The target is a YcxB-like protein domain-containing protein from Bacillaceae.

Target sequence: MSEIILLKATSSSKLKMAIENLSSEEWFRELYVDARYTHVFWHNNKIIKVLLVPANIELLKKDEKKAQEFIELVKDCSKK

Starting antibody Fv, each chain numbered sequentially: VH: EVTLKESGPALVKPTQTLTLTCTFSGFSLATSDEEAGWIRQPPGKALEWLANIGSSDRKYYNPSLKNRLTISKDTSKNQVVLTMTNMDPVDTATYYCARIGASNLDVWGQGTMVTVSS VL: DIQMTQSPSSLSASVGDRVTITCLASEDVFNLLAWYQQKPGKAPKLLIYAARYLKSGVPSRFSGSGSGTDYTLTISSLQPEDFATYYCQQYRSNFYTFGGGTKVEIK

Co-folded model of the target and the binder:
């Protein structure tokens, strides 16, 4: 198996799992399917770094203020 | 009601540069979260995406054409401009601009036919 | 970089038939897929986004399904006005790509 293929699969797998985990939350599903923001989830390093940390995922599911801050971060990152 | 209208030359000679303008009515590029893109379609063939420009001037180009494409926006005129260099007869197509909203490419212009020939 | 393979390239069907069009992505697009209808001489029209969400004003006989790399547009009961070419398009990537199109002809 190519090292490049394995690295891509591992990165994509972790991000896929984070998105699937957060998709149990309605606010996240609504944000994720919005075409204006989808590029941020897959290509913005700041957002990706947040999503790849499991503790952040759990915090976003538990804390409404942190969830709202993340929503605004996504919107800000889509605008730059 | 949001509308988009493409404008530019109908005929371009090989090697020339094509400049197309998309004019938006019914919303403001300056204050809107919506983005814009360009798509082309050769006669009888499939749609081909060319470029997107985001609300913050973030730009993405079709990788197979990226050295030939420039997208920009003039918010004072509510316009998006596409420039494509070194035109060739295979670039003969209808060129569409479209809005990128929450539902993706949700509003399209009527398209403008560009023929590349000598 | 994500290739979209659409099948069939064309089909003929009768009014009232159930029509199914498929779209295969070269990698997972995580439901970030749209379907467009294009009639001759007209601009494409968005039907479905995010694989399964129907755009407002689109008849309910249109539906989208699928996940991962495999996606389907279904017309539950074909009408004469559904004669058109249909395109899928992924937007998981910053670089959008369209399928090759499926021409639907009414017998």
């Amino acid at each position: 198996m190519s090292e490049i293929i394995l690295l891509k699969a591992t990165s994509s797998s972790k991000l896929k799992m984070a998105i699937e985990n957060l998709s149990s939350e309605e606010w996240f599903r609504e944000l994720y399917v919005d075409a204006r923001y989808t590029h941020v989830f897959w290509h913005n390093n700041k957002i990706i770094k947040v999503l790849l940390v499991p503790a952040n995922i759990e915090l976003l599911k538990k804390d409404e203020k942190k969830a709202q801050e993340f929503i605004e971060l996504v919107k800000d990152c889509s605008k730059k | 009601e949001v509308t988009l209208k493409e404008s530019g030359p109908a005929l371009v000679k090989p090697t020339q540069t094509l400049t197309l303008t998309c004019t938006f009515s019914g919303f403001s590029l300056a204050t809107s979260d919506e983005e814009a893109g360009w798509i082309r379609q050769p006669p009888g063939k499939a749609l081909e995406w060319l470029a997107n420009i985001g609300s913050s001037d973030r730009k993405y180009y079709n990788p197979s054409l990226k050295n030939r494409l420039t997208i920009s926006k003039d918010t004072s005129k509510n316009q998006v401009v596409l420039t494509m260099t070194n035109m060739d007869p295979v670039d003969t197509a209808t060129y569409y601009c479209a809005r990128i909203g929450a539902s993706n490419l949700d509003v399209w212009g009527q398209g403008t036919m560009v023929t590349v020939s000598s | 970089d994500i290739q979209m393979t659409q099948s069939p390239s064309s089909l003929s069907a009768s009014v009232g038939d159930r029509v199914t069009i498929t779209c295969l992505a070269s990698e997972d697009v995580f439901n970030l897929l749209a379907w467009y209808q294009q009639k001759p001489g007209k601009a494409p029209k968005l039907l479905i986004y995010a694989a399964r969400y129907l755009k407002s004003g689109v008849p309910s006989r249109f539906s989208g399904s699928g996940s991962g790399t495999d996606y389907t547009l279904t017309i539950s009961s074909l009408q004469p006005e559904d004669f058109a070419t249909y395109y899928c398009q992924q937007y998981r990537s910053n670089f959008y790509t369209f399928g090759g199109g499926t021409k639907v002809e009414i017998k």

All structures and binding effects described here are computed, not measured.

## Variant 1: VL R92F

VL Arg92 lies against target Trp42, and its backbone hydrogen-bonds to target His43. Would R92F be preferred over the starting design?

Prediction: No, the start is expected to bind better and remains the running best. The variant cannot be placed reliably on the target, so its contacts offer no explanation.

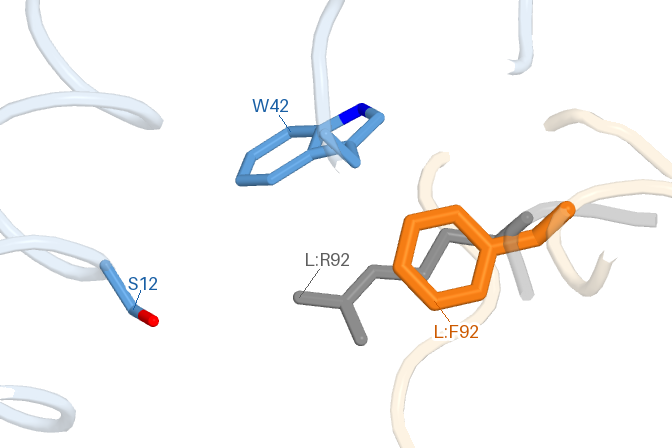
VL R92F beside target Ser12 and Trp42, with the old side chain gray, the new one orange and target residues blue. Only one of the repeated predictions is pictured each time, with dashes for its possible hydrogen bonds; only those that persist from model to model count as bonds in the text.

## Variant 2: VL F30D

VL Phe30 touches target Lys16 and Trp42, and its backbone hydrogen-bonds to target Tyr32. Does F30D lose or gain affinity?

Prediction: It gains predicted affinity and becomes the running best. Asp30 keeps the backbone bond and the Trp42 contact, although VL Tyr91 leaves target Thr38 and VL Arg92 loses its bond to target His43. A carboxylate probably suits the positive charge of nearby Lys16 better than a phenyl ring does.

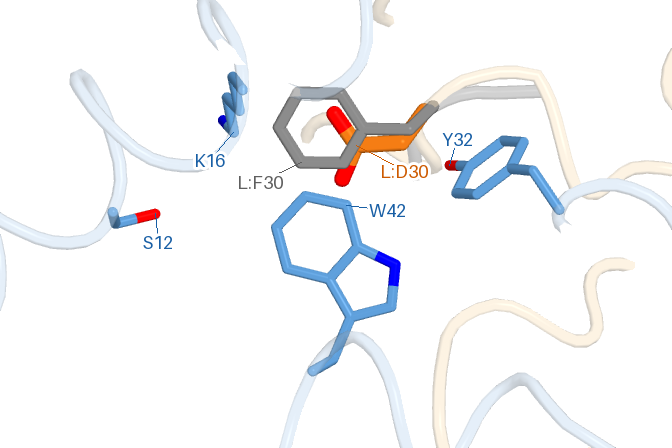
VL F30D with target Ser12, Lys16, Tyr32 and Trp42.

## Variant 3: VL L32Y

VL Leu32 rests against target Tyr32 and Thr38. Would L32Y make a stronger or a weaker candidate?

Prediction: Weaker, as modelled, so leucine stays. The tyrosine keeps both contacts and hydrogen-bonds to the backbone of target Tyr32, but VH Glu34 loses its salt bridge to target Arg36. The larger ring may shift the binder enough to disturb that pair.

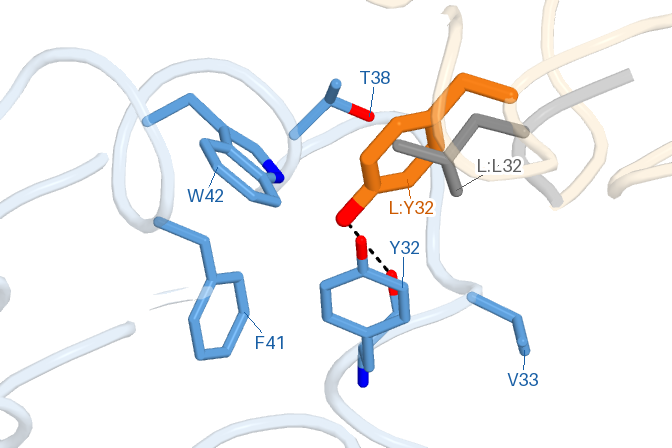
VL L32Y among target Tyr32, Val33, Thr38, Phe41 and Trp42.

## Variant 4: VL L32M

L32M puts methionine in place of the same leucine, beside target Tyr32 and Thr38. Should we worry about binding?

Prediction: Yes, binding is predicted to worsen, and the change is dropped. Methionine touches the same residues, so the contacts do not explain the loss. Compact, branched leucine may fit better than either a flexible chain or a ring.

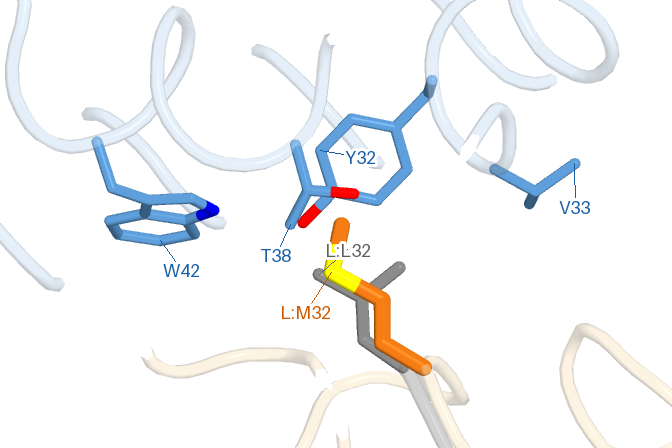
VL L32M with target Tyr32, Val33, Thr38 and Trp42.

## Variant 5: VH A102P

VH Ala102, in CDR-H3, shares a backbone-to-backbone hydrogen bond with target Ala35. Would A102P be preferred over the running best?

Prediction: No, neither is expected to bind better, so alanine stays. Proline keeps the bond and adds contact with target Asp34 and Arg36, suggesting that the backbone matters more here than the side chain.

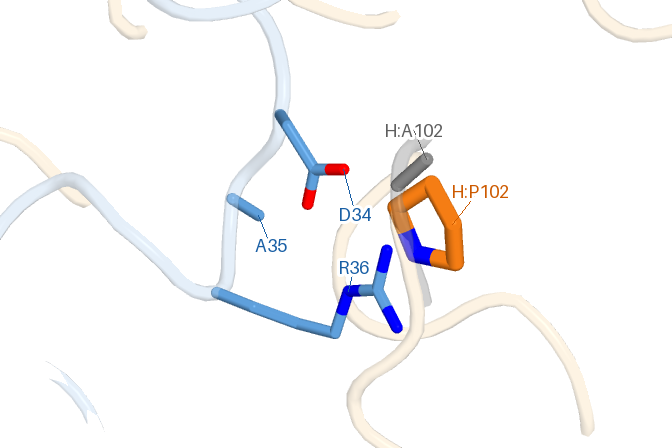
VH A102P beside target Asp34, Ala35 and Arg36.

## Variant 6: VH A102Q and VL D30F/Y53F/R92F

VH Ala102 and VL Asp30 bond through their backbones to target Ala35 and Tyr32, respectively. VL Tyr53 touches target Val33, while VL Asp30 and Arg92 touch target Trp42. Does A102Q/D30F/Y53F/R92F lose or gain affinity?

Prediction: It loses a great deal of predicted affinity and is set aside. No dependable bound structure emerges. Reversing F30D and repeating R92F may both contribute, but the loss cannot be assigned to any one change.

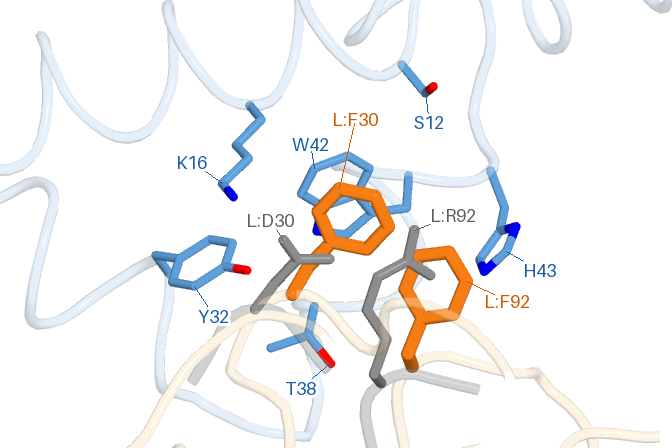
VL D30F/R92F with target Ser12, Lys16, Tyr32, Thr38, Trp42 and His43.

## Variant 7: VH R58Q

VH Arg58, in CDR-H2, lies against target His39 and hydrogen-bonds both to it and to the backbone of target Ser78. Would R58Q be a stronger or a weaker candidate?

Prediction: Weaker, by computation, so arginine stays. Glutamine retains the Ser78 bond but gives up His39. Arginine's greater reach probably lets it engage both.

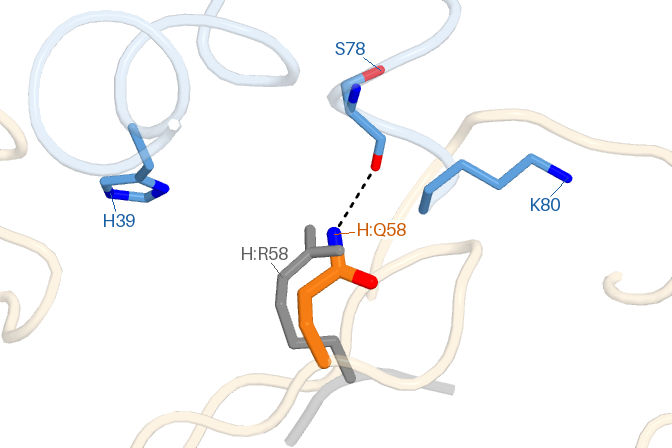
VH R58Q with target His39, Ser78 and Lys80.

## Variant 8: VL F95Q

VL Phe95, in CDR-L3, has no lasting contact with the target. Is F95Q a cause for concern?

Prediction: No, it is predicted to leave binding alone, and the running best stands. Glutamine also stays clear of the target, which likely explains the indifference.

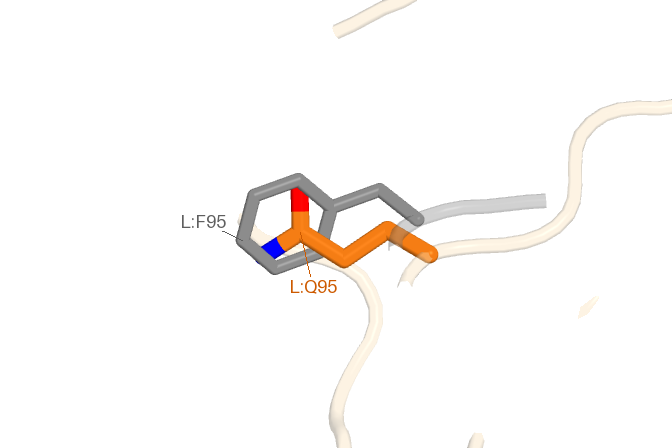
VL F95Q, with no target residue near enough to draw.

## Variant 9: VH E35L

VH Glu35, in CDR-H1, only grazes target Arg36. Would E35L be preferred for engaging the target?

Prediction: Yes, it is expected to bind better and becomes the running best. Leu35 and VH Glu34 now pack against Arg36, VH Ile100 meets target Ala35, and VH Asp33 hydrogen-bonds to target Tyr37, though VL Tyr53 leaves target Val33. With Glu34 already pairing with Arg36's charge, a nonpolar neighbour for the arginine's hydrocarbon stem may be worth more than another acid.

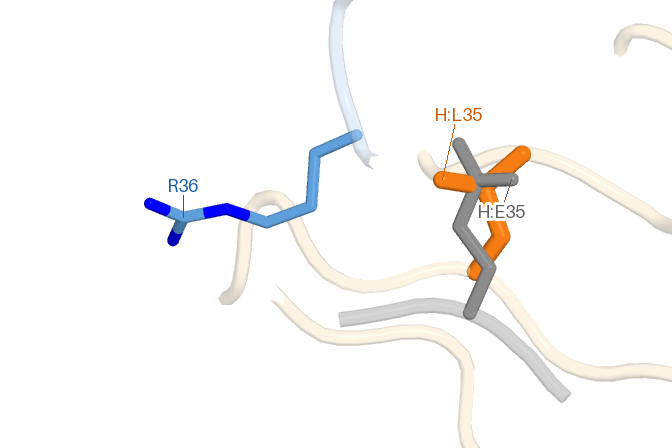
VH E35L beside target Arg36.

## Variant 10: VL A50R

VL Ala50, in CDR-L2, sits against target Val33. Does A50R lose or gain affinity relative to the running best?

Prediction: Its computed affinity falls sharply, so alanine stays. Arginine keeps the Val33 contact and forms a salt bridge with target Glu30, but comes close to positively charged target Arg29. VH Arg58 and Tyr60 gain contact with target His43, while VL Asp30 stops packing against target Tyr32. Repulsion and added bulk probably outweigh the new interactions.

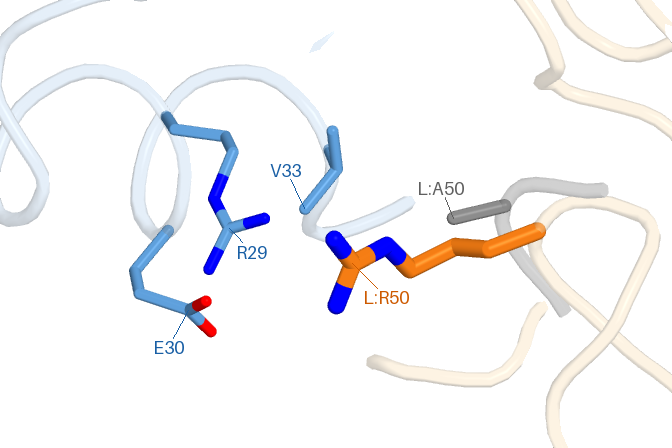
VL A50R with target Arg29, Glu30 and Val33.

## Variant 11: VH I100E

VH Ile100, in CDR-H3, leans on target Ala35. Would I100E make a stronger or a weaker binder?

Prediction: Weaker, as modelled, and the change is dropped. Glutamate only brushes target Ala35 and Arg36, VH Asp33 loses its bond to target Tyr37, and VL Asp30 approaches the like charge of target Glu20. The methyl group of Ala35 likely prefers a nonpolar partner.

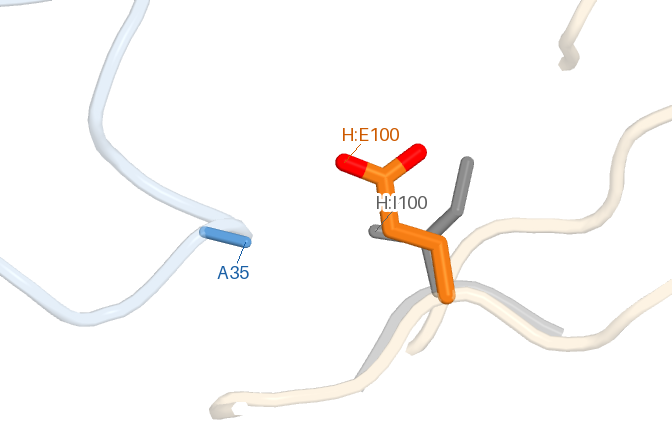
VH I100E beside target Ala35.

## Variant 12: VH E34T

VH Glu34 lies against target Arg36 and forms a salt bridge with it. Should we worry that E34T might harm binding?

Prediction: Yes, binding is predicted to worsen, so glutamate stays. Threonine hardly reaches Arg36, and VL Leu32 loses contact with target Val33. The missing charge pair is the likeliest cause.

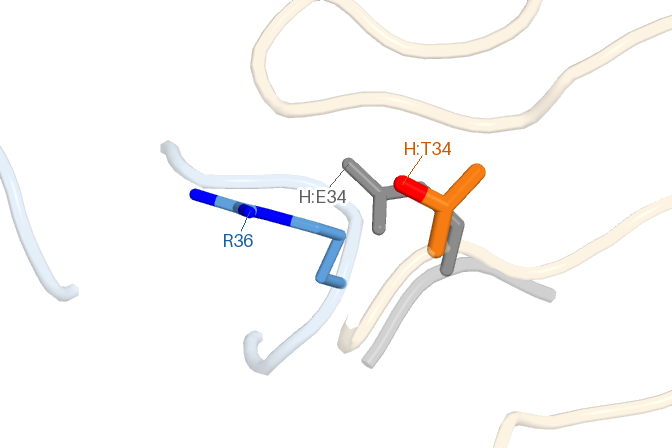
VH E34T beside target Arg36.

## Variant 13: VH S56D/A102R/N104S and VL R92F

VH Ser56 touches target Lys79 and bonds to its backbone. VH Ala102 and Asn104 engage target Ala35, and VL Arg92 meets target Trp42. Would S56D/A102R/N104S/R92F be preferred over the running best?

Prediction: No, their expected binding is about equal, and nothing is carried forward. Asp56 touches target Lys79 and Lys80 without the hydrogen bond, Arg102 keeps its backbone bond and reaches target Asp34, and Ser104 scarcely meets Ala35. Phe92 rests on Trp42, and VL Tyr91 gains a bond to the backbone of target Val33. Gains and losses may cancel.

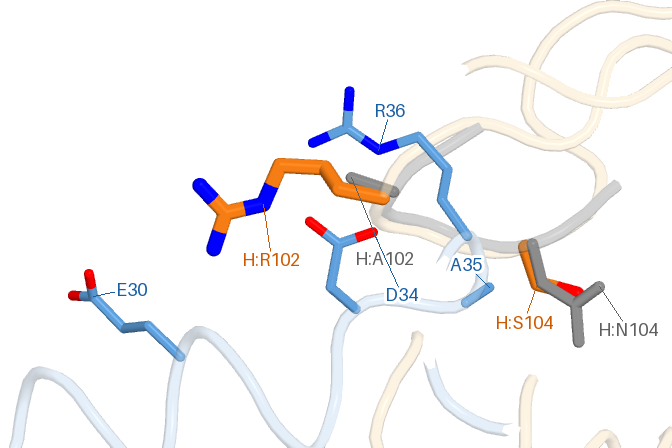
VH A102R/N104S with target Glu30, Asp34, Ala35 and Arg36.

## Variant 14: VH Y60R/N104S and VL D28Y/N94I

VH Tyr60 skims target His39, and VH Asn104 touches target Ala35. VL Asp28 forms a salt bridge with target Lys16, while VL Asn94 grazes target His39 and His43. Does Y60R/N104S/D28Y/N94I lose or gain affinity?

Prediction: It loses predicted affinity and is set aside. Tyr28 packs against target Lys16 and Trp42, Ile94 meets both histidines, and the VL Tyr91 backbone bonds to target Thr38. However, Arg60 makes no stable contact, Ser104 hardly reaches Ala35, and VH Glu34 loses packing with target Arg36. Giving up the Lys16 salt bridge may matter, though no variant isolates it.

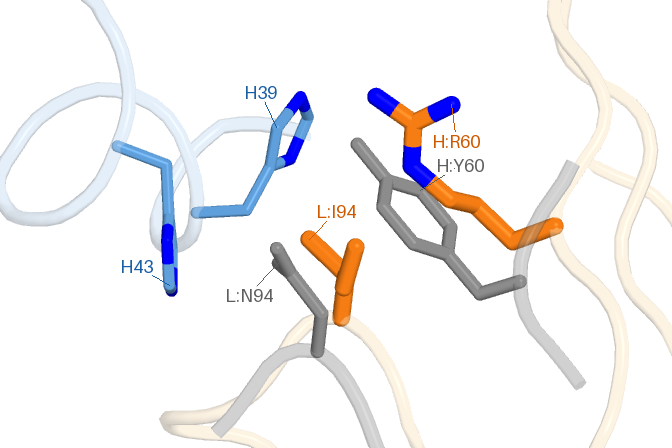
VL N94I and VH Y60R with target His39 and His43.

## Variant 15: VH E34D/Y60F and VL R52S/R92F

VH Glu34 pairs with target Arg36, and VH Tyr60 skims target His39. VL Arg52 sits near the like charge of target Arg29, and VL Arg92 touches target Trp42. Would E34D/Y60F/R52S/R92F be a stronger or a weaker candidate?

Prediction: Stronger, by computation, and it becomes the running best. VH Asp34 keeps the packing and salt bridge, Phe60 settles against His39, Ser52 stays clear of the target, and Phe92 rests on Trp42. VL Tyr91 regains target Thr38. Less repulsion and closer packing are plausible reasons, but no single change can take the credit.

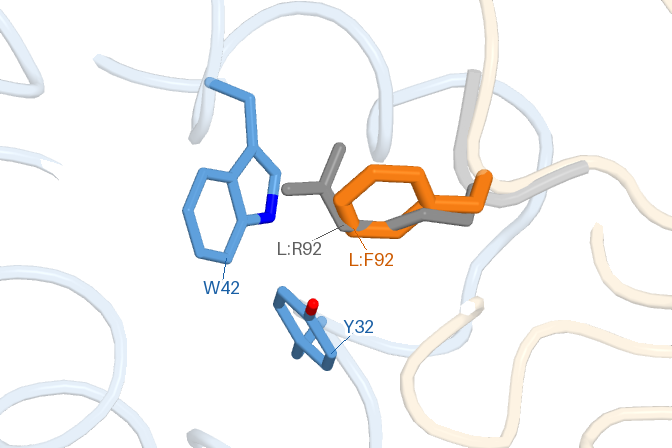
VL R92F with target Tyr32 and Trp42.

## Variant 16: VL N94Y

VL Asn94, in CDR-L3, makes only glancing contact with target His39 and His43. Is N94Y a threat to binding?

Prediction: No, modelled binding is about the same, and asparagine stays. Tyrosine packs against both histidines, but VH Arg58 loses its bond and packing with His39. One interaction apparently replaces another.

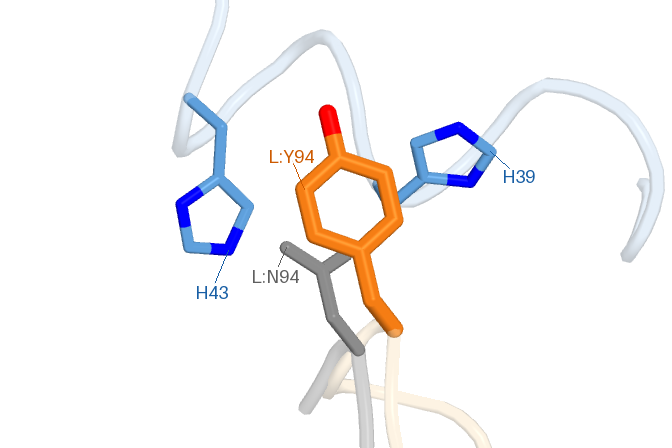
VL N94Y beside target His39 and His43.

## Variant 17: VH G101Y

VH Gly101, in CDR-H3, lightly brushes target Asp34, Ala35 and Arg36. Would G101Y be preferred for engaging the target?

Prediction: No, the running best is expected to bind far better and is kept. The variant has no reliable bound structure to inspect, but there is probably no room for a ring so close to this target loop.

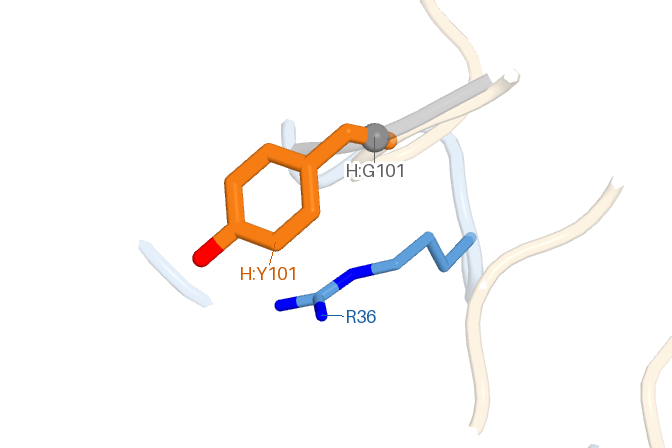
VH G101Y laid onto the running best's pose, beside target Arg36.

## What the target wants

The best design overall is variant 15, which carries VH E34D/E35L/Y60F and VL F30D/R52S/R92F. It is predicted to bind far better than the start, with a confidently modelled interface.

Final sequences: VH: EVTLKESGPALVKPTQTLTLTCTFSGFSLATSDDLAGWIRQPPGKALEWLANIGSSDRKFYNPSLKNRLTISKDTSKNQVVLTMTNMDPVDTATYYCARIGASNLDVWGQGTMVTVSS VL: DIQMTQSPSSLSASVGDRVTITCLASEDVDNLLAWYQQKPGKAPKLLIYAASYLKSGVPSRFSGSGSGTDYTLTISSLQPEDFATYYCQQYFSNFYTFGGGTKVEIK

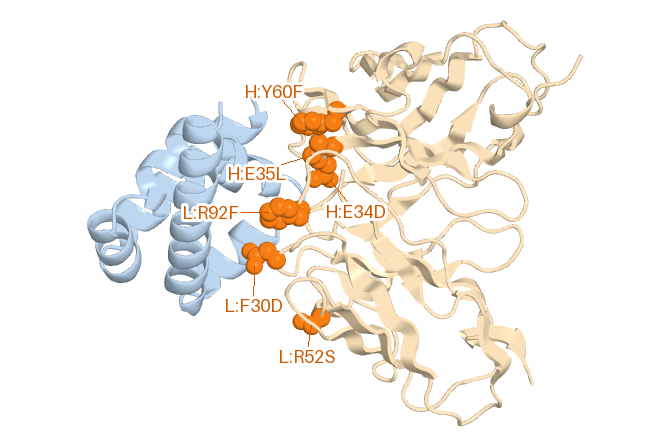
The final complex, with the target pale blue, the binder pale orange and side chains that differ from the start as orange spheres.

At the target loop spanning Ala35 to Tyr37, the predictions favor acids supported by nonpolar packing. An acid at VH 34 pairs with target Arg36, while VH Leu35 and Ile100 cover Arg36 and Ala35. VH Asp33 engages target Tyr37 and Lys79. VH 102 holds Ala35 through its backbone and tolerates some variation.

On the neighbouring helices, they favor VH Arg58 at target His39, leucine at VL 32 against target Tyr32, Val33 and Thr38, and a small VL Ala50 against Val33. In the final model, VL Asp28 and Asp30 both pair with target Lys16, VH Phe60 meets target His39, and VL Tyr91 spans target Ala35 and Thr38. VL Phe92 covers target Trp42, but its value may depend on context, since it fares poorly in both variants that contain VL Phe30.

The predictions argue against bulk at VH 101, an acid at VH 100, loss of the acid at VH 34, tyrosine or methionine at VL 32, and a large positive side chain near target Arg29.